# Mutating a minibinder against a Pedobacter DUF2116 protein

The surface this binder covers is mostly strands and loops, with a helical edge, and it mixes nonpolar side chains with amides and acids. It belongs to a DUF2116 family Zn-ribbon domain-containing protein from Pedobacter frigoris. All structures and binding effects here are model predictions, and experiments might show something different.

Target sequence: MEKLKACFFCSRSIKGRSDKRFCNDLCRSSYNYGIRRRTSMLLISHINCTLTRNRRILDKLITAGHAQVSKEVLLSDGFDFEHYTSVVSESFNTYCFCYDLGYQIIGEEQILLIKKEELSGLNS

Starting binder, 63 residues: QSAEEMIEFAEKYIGAKYAAEMYRMSKRAGFSNEQIDEVLRAFKRRDLERVKELLRKYAAENQ

Computed backbone of the complex, before any changes:
């Protein structure tokens, strides 16, 4: 009974040495590209989830009517200060935004909450 | 930090953009975090008369 072996990329039968895994160099490069692409998509998905969680935490606190909170309150909710979508610097103030909701670190332990629309000066 | 200085600042800079400076001025004036939160909510919504009322009230209480 002859052993069947298949190309890792196209699944066609391949002949040759027992350690051969691909029909040719094109199949090998296509397989490796697919692996690298999936790894990249997992990273991007993780970052998107983190940003979405950050925005949800900010939205909860802002909707509850807080103007400021301690850094510990954000950390206890799982907030990630390493991830934001934009940074706005104005008048020696730096604001980090997760989409349309943001924060400013004031002092060592206090966080000012802000909506992006509040910086623009646009009418309601 | 005097109440009059903070009121003059609020009259010129009221709004969310300068809330961090209002925080710092209020902290220097000895306001509690609860008092500052009340001031900042009014300051961010541009309620100048309420901000002035709160600043006068809490500056007097902290003397």
């Amino acid at each position: 009974m002859e052993k069947l072996k298949a190309c890792f990329f196209c699944s066609r039968s391949i002949k040759g040495r027992s350690d051969k895994r691909f029909c040719n160099d094109l199949c090998r490069s296509s397989y490796n590209y697919g692996i690298r692409r999936r790894t990249s998509m997992l990273l991007i998905s993780h970052i998107n989830c983190t940003l979405t969680r950050n925005r949800r935490i900010l939205d909860k606190l802002i909707t509850a009517g807080h103007a400021q909170v301690s850094k510990e309150v954000l950390l206890s909710d799982g907030f990630d200060f390493e991830h934001y979508t934009s940074v706005v610097s104005e008048s020696f103030n730096t604001y980090c935004f997760c989409y349309d909701l943001g924060y400013q670190i004031i002092g060592e332990e206090q966080i000012l909450l802000i909506k992006k629309e509040e910086l623009s000066g646009l009418n309601s | 930090q005097s109440a009059e200085e903070m009121i003059e600042f609020a009259e010129k800079y009221i709004g969310a953009k300068y809330a961090a400076e209002m925080y710092r001025m209020s902290k220097r004036a000895g306001f509690s975090n609860e008092q500052i939160d009340e001031v900042l909510r009014a300051f961010k919504r541009r309620d100048l008369e309420r901000v002035k009322e709160l600043l006068r009230k809490y500056a007097a209480e902290n003397q």

Each round mutates the working design, the best so far, and is compared with it. Binder residues named here are numbered below 60, and target residues above 60.

## The loop before helix 2 and the neighbouring helices

Round 1 makes A16E, which the model says probably lowers affinity. The binder's Ala16 sits in a loop, resting against target Glu118. With glutamate there, the complex cannot be placed reliably. A longer side chain may not fit, and it would also bring two negative charges together.

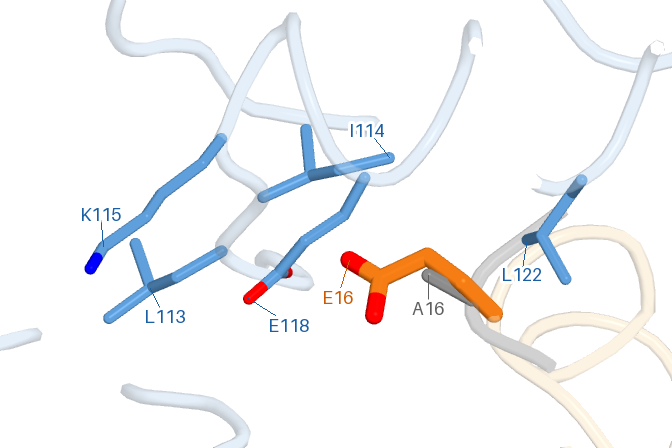
A16E near target Ile114, Glu118 and Leu122, with the old side chain gray, the new one orange and target residues blue. Throughout, dashed lines are the polar contacts of just the one model drawn; some don't hold up in repeat predictions, and the text doesn't count them.

Round 2 brings Y18H+K44E, and with this pair the binder is expected to underperform the working design. Tyr18, in the same loop, touches and hydrogen-bonds to target Ser91. Lys44, on helix 3, bonds to the backbone of target Leu113 and forms a salt bridge with Glu118. The variant's binding mode is uncertain. Charge reversal beside Glu118 is a plausible cause, though the shorter histidine could also matter.

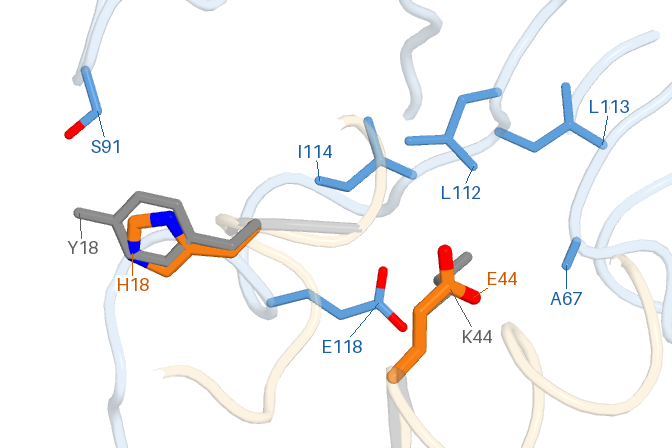
Y18H+K44E overlaid on the earlier pose, with target Ser91, Leu113 and Glu118.

In round 3, Y23P ranks below the working design for predicted binding. From helix 2, Tyr23 lies across target Gln68, Ile106 and Gln110. Proline removes that broad ring and cannot donate the backbone hydrogen bond a helix needs. Either loss could explain why no dependable complex emerges.

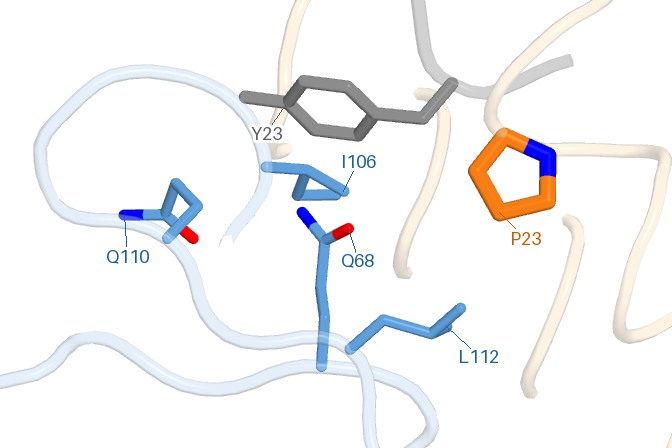
Y23P with target Gln68, Ile106 and Gln110.

Round 4 gives the S26A+A59V variant, modelled to associate about as readily as the working design. These positions, on helices 2 and 4, make no lasting target contact before or after. Binder Arg46 picks up a hydrogen bond to the backbone of target Asn123, without evident benefit. The starting sequence stays in place.

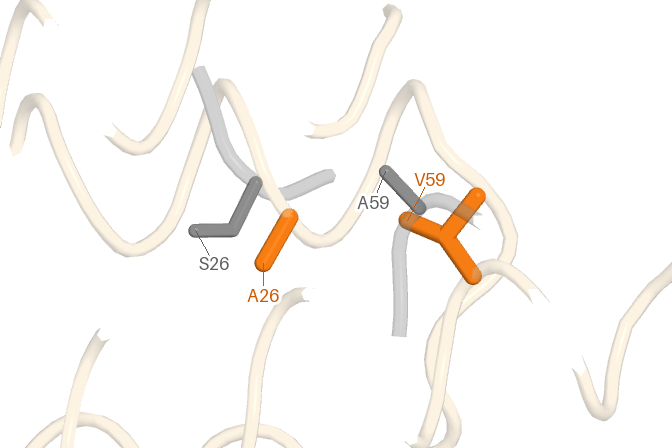
S26A+A59V, with no target residue close enough to draw.

Round 5, A20H+L40F, is a probable impairment. Ala20 on helix 2 just grazes target Asn93, Gln104, Ile106 and Leu112, while Leu40 on helix 3 rests on target Ala67. Both replacements introduce rigid rings, and the model no longer settles on a pose. Crowding is a reasonable guess, but it cannot be assigned to either position.

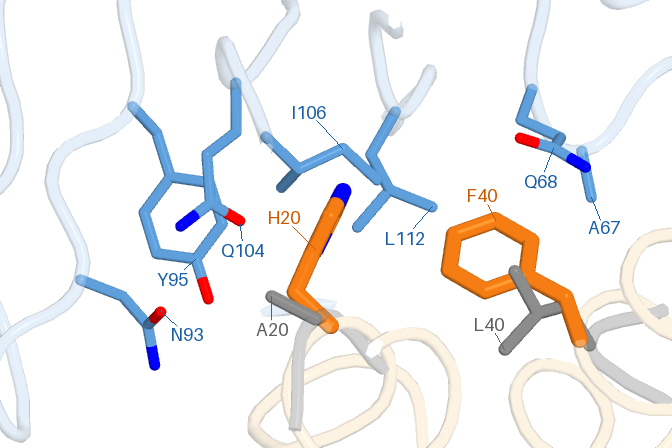
A20H+L40F overlaid on the earlier pose, with target Ala67, Asn93, Gln104, Ile106 and Leu112.

## Around target Gln68 and Ile106

Round 6 makes Q35E+D37N, which, per the model, probably boosts affinity. Both lie on helix 3, where position 35 has no stable target contact in either form. Asn37 keeps the hydrogen bonds Asp37 made to the backbone of target Ala67 and Gln68. Packing against Gln68 passes from position 37 to Leu40, and binder Asn33 loses its backbone bond to Gln68.

A neutral amide can both donate and accept hydrogen bonds and costs less to bury than a carboxylate, which may suit this stretch of backbone. Neither mutation is tested alone, and both enter the working design.

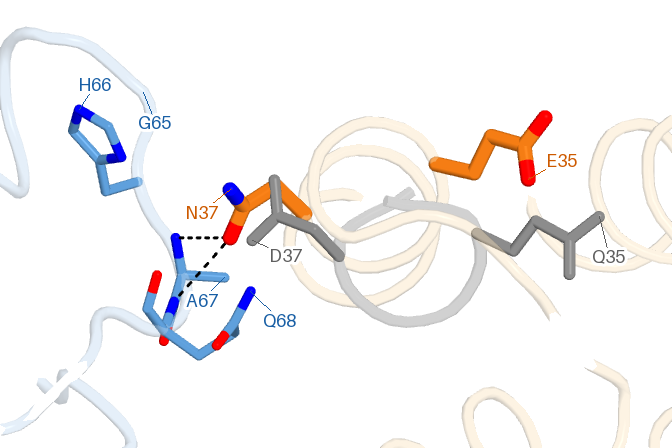
Q35E+D37N with target Gly65, His66, Ala67 and Gln68.

Round 7 introduces Y23N+R46T, and a binder carrying both is predicted to fall short of the working design. Asn23 still touches target Ile106 and hydrogen-bonds to Gln110, but no longer reaches Gln68. Binder Lys27 now leans on Gln110, while loop position 46 has no persistent contact either way. The new contacts may be poor compensation for an aromatic ring, although R46T could contribute.

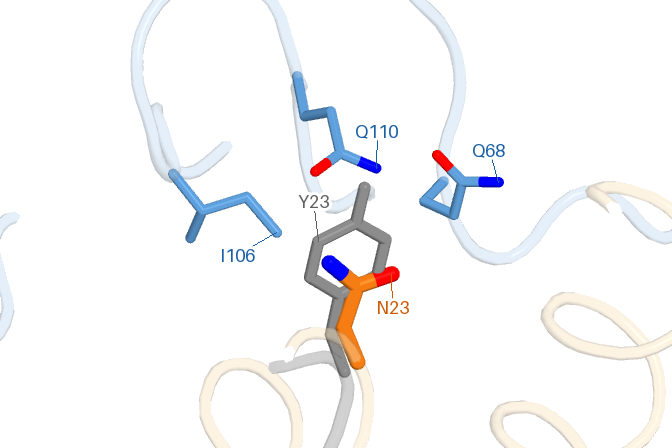
Y23N with target Gln68, Ile106 and Gln110.

In round 8, R24Y+R46M ranks far below the working design for computed binding. Arg24 on helix 2 only brushes target Ile106, and Arg46 holds no regular contact, yet the variant has no trustworthy pose. The contacts do not explain this. Removing two positive charges opposite a surface bearing Glu90 and Glu118 is one possibility.

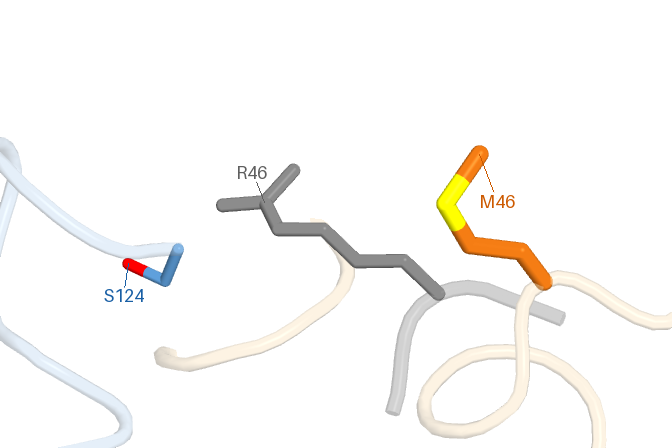
R46M overlaid on the earlier pose, near target Ser124.

## Around target Glu90, Leu112 and Glu118

Round 9 yields the A19P+K44T variant, predicted to associate far less readily than the working design. Ala19, early in helix 2, sits against target Leu112, and Lys44 reaches target Leu113 and Glu118. The model finds no convincing arrangement for the variant. Proline may distort the backbone, while short, branched threonine probably lacks lysine's reach. Their effects cannot be separated.

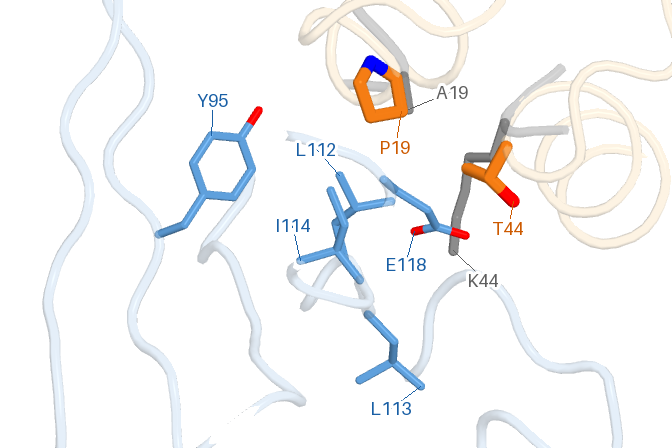
A19P+K44T with target Leu112, Leu113 and Glu118.

Round 10, K17P, probably impairs binding. In the binder's loop, Lys17 forms a salt bridge with target Glu90 and a backbone hydrogen bond to Tyr95. Pro17 keeps the backbone bond and adds one to Asn93, but gives up the salt bridge. Meanwhile, target Gln68 gains packing from Asn37 and loses it from Tyr23. In this setting, the lost contacts seem to outweigh the new ones.

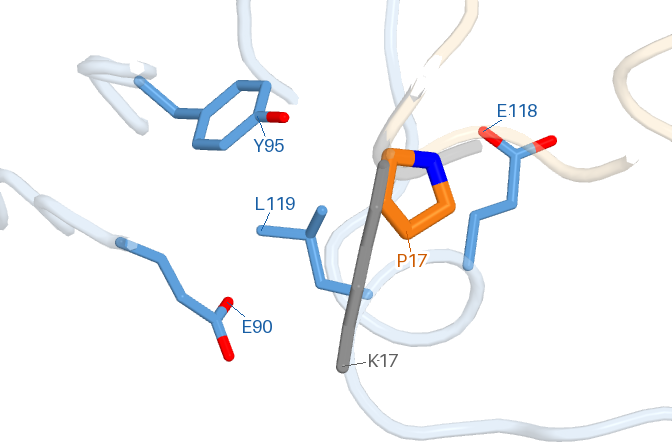
K17P with target Glu90, Tyr95, Glu118 and Leu119.

Round 11 makes K44M, which probably raises affinity according to the model. The bond to target Leu113 and the salt bridge with Glu118 disappear, and Met44 nestles against target Ala67. Binder Arg41 moves its backbone hydrogen bond from target Gly65 to His66, Asn37 adds a bond to Gln68, and Ala16 meets target Leu119.

Methionine is long and flexible like lysine, but uncharged, and it may fit this partly nonpolar site while letting its neighbours settle. The salt bridge is evidently dispensable, so its loss alone is an unlikely explanation for rounds 2 and 9. Met44 joins the working design.

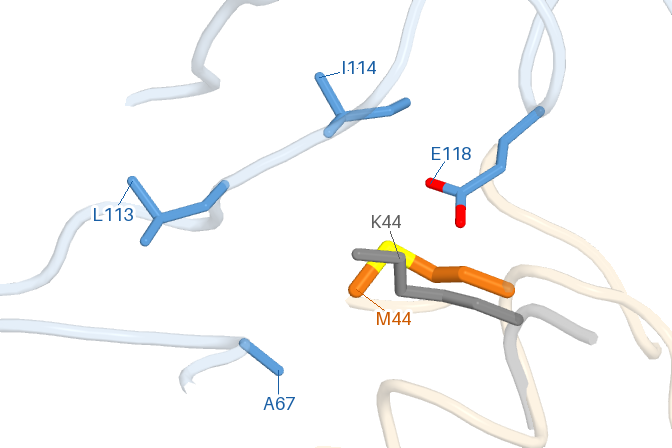
K44M with target Ala67, Leu113, Ile114 and Glu118.

## Helix 3 against target His66 to Gln68

Round 12 brings N37S+L40F, and with these the binder is expected to trail the working design by a wide margin. Asn37 now contacts target His66 and Ala67, and hydrogen-bonds to the Ala67 and Gln68 backbone and to the Gln68 side chain. Leu40 lies against Ala67 and Gln68. The variant cannot be positioned with confidence. Serine may be too short and phenylalanine too bulky. L40F also appeared in round 5, but always with a partner.

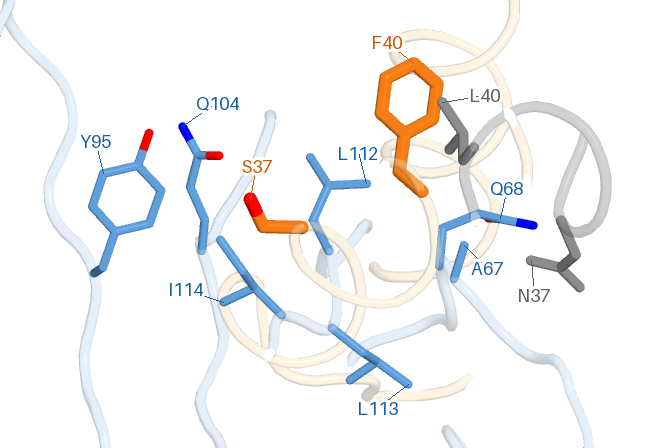
N37S+L40F overlaid on the earlier pose, with target Ala67, Gln68 and Leu112.

In round 13, N37G ranks far lower than the working design for predicted binding. Gly37 only skims target Ala67 and Gln68, and the asparagine's hydrogen bonds are gone. Arg41 lets go of target His66, and Ala16 of Leu119. New packing of Ala19 with target Leu112 and Met44 with Ile114 does not make up the difference. This single mutation suggests that Asn37 anchors the region, though glycine may also loosen the helix.

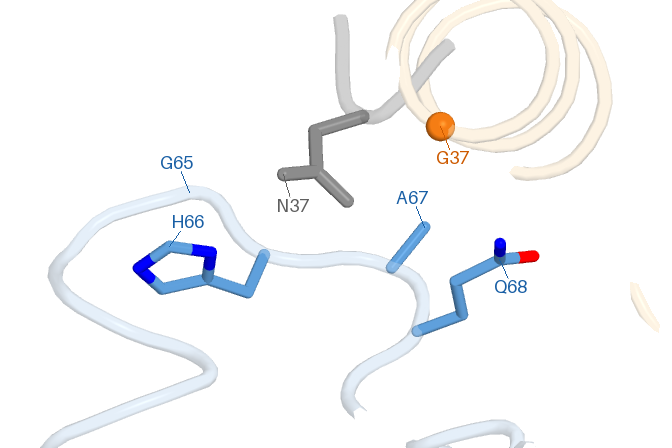
N37G with target His66, Ala67 and Gln68.

## The binder's loop and helix faces

Round 14 gives the K17P+A20S variant, modelled to associate more readily than the working design. Pro17 gives up lysine's packing and salt bridge with target Glu90 but keeps the backbone bond to Asn93. Ser20 touches target Ile106, as alanine did. Elsewhere, Ala19 and Met44 both gain contact with target Leu112, and binder Ile36 with Gln68.

A stiffer loop might seat the helices more closely. However, K17P alone was unfavorable in round 10, before Met44 was present, so the gain could depend on Ser20, on that changed background, or on both. The pair is carried forward.

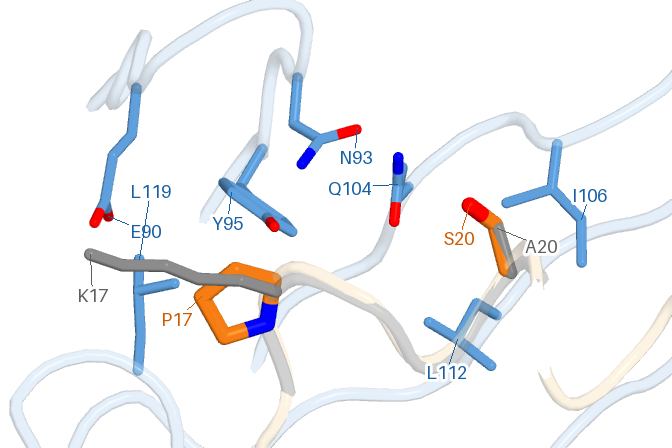
K17P+A20S with target Glu90, Asn93, Ile106 and Leu112.

Round 15, A16L, is a probable impairment, and a large one. Ala16 still lies against target Glu118, and with leucine the placement becomes unreliable. Uncharged leucine thus fares poorly where glutamate did, which points to limited room more than to charge alone.

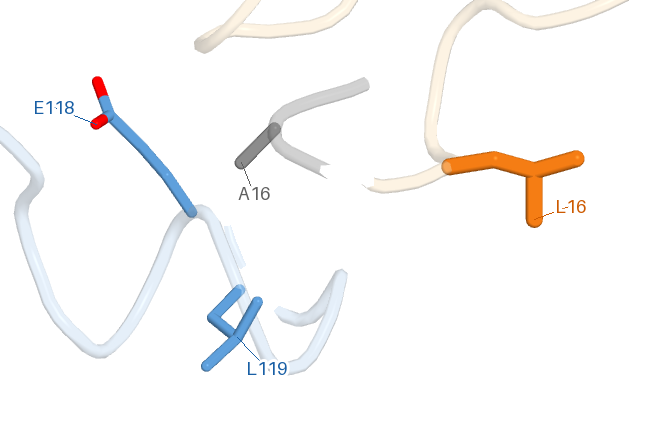
A16L overlaid on the earlier pose, with target Glu118 and Leu119.

Round 16 makes A16I+M44K, which the model says probably lowers affinity sharply. Ile16 touches more of the target than alanine, reaching Tyr95, Ile114, Glu118 and Leu119. Lys44 trades methionine's packing against target Ala67, Leu112 and Glu118 for the old Leu113 bond and Glu118 salt bridge. Arg41 retreats from target His66 and Ala67 to Gly65. Undoing round 11 probably accounts for some of the loss, and Ile16 may add strain despite its extra contacts.

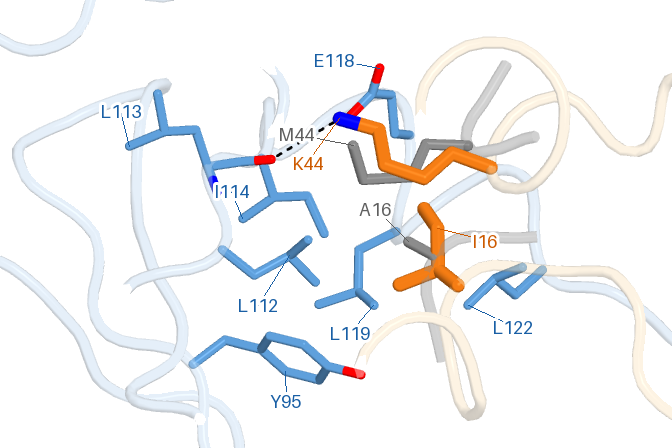
A16I+M44K with target Tyr95, Leu112, Leu113, Ile114, Glu118 and Leu119.

Round 17 introduces Y23N alone, and with it the binder is predicted to lag far behind the working design. Tyr23 spans target Gln68, Ile106 and Gln110, whereas the asparagine variant has no well-defined pose. Together with rounds 3 and 7, this suggests that the patch needs a broad side chain.

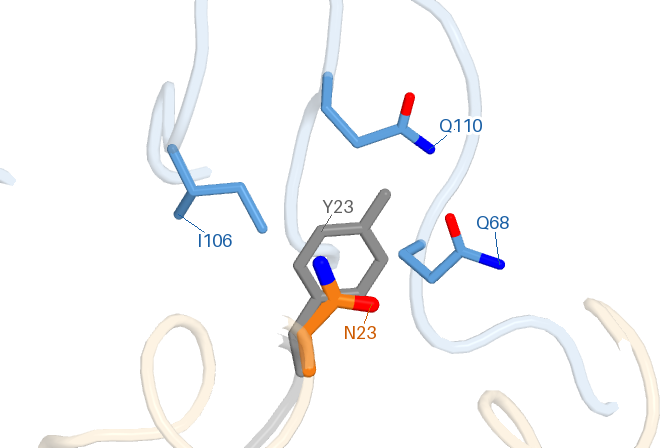
Y23N overlaid on the earlier pose, with target Gln68, Ile106 and Gln110.

In round 18, N33D ranks about level with the working design for computed binding. Asn33 on helix 3 hydrogen-bonds to target Gln68, while Asp33 makes only glancing contact with it. That bond appears to contribute little, and the working design keeps Asn33.

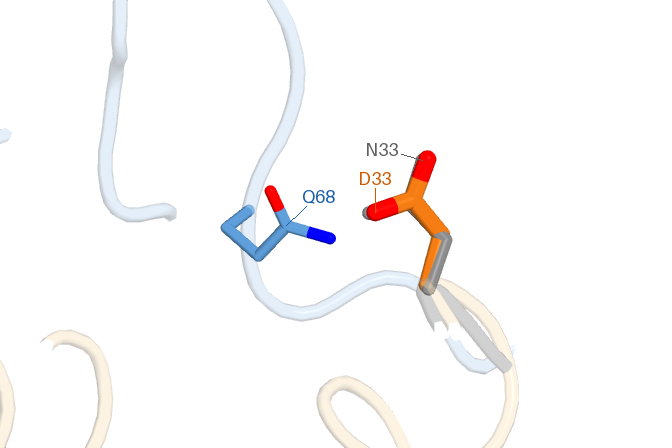
N33D with target Gln68.

## What the predictions favor on this target

The best design comes from round 14 and carries K17P+A20S+Q35E+D37N+K44M. It is predicted to bind far better than the start, with a confidently modelled interface.

Final binder: QSAEEMIEFAEKYIGAPYASEMYRMSKRAGFSNEEINEVLRAFMRRDLERVKELLRKYAAENQ

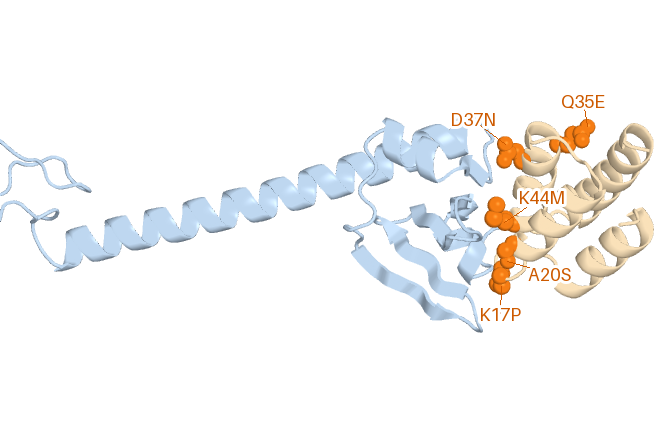
The final complex, with the target pale blue, the binder pale orange and side chains that differ from the start as orange spheres.

The predictions favor a binder that holds target His66 to Gln68 with helix 3. Position 37 suits asparagine, whose amide bonds to both backbone and side chain there, with Ile36 and Leu40 packing alongside. Position 44 suits a flexible, nonpolar methionine against target Ala67, Leu112 and Glu118. In the final model, Arg41 supplies the salt bridge to Glu118 and bonds to the His66 and Leu113 backbone, while Arg46 bonds to the Glu118 backbone.

On helix 2, the model favors tyrosine's broad ring at position 23, over target Gln68, Ile106 and Gln110. Small side chains serve at 16, 19 and 20, facing target Glu118, Leu112 and Ile106 respectively. Pro17 is supported only alongside Ser20 and Met44.

The clearest things to avoid are glutamate or leucine at 16, proline or asparagine at 23, glycine at 37 and a return to lysine at 44. Rings at 20 or 40, proline at 19 and loss of Arg24 or Arg46 are also suspect, although each is seen only in combination.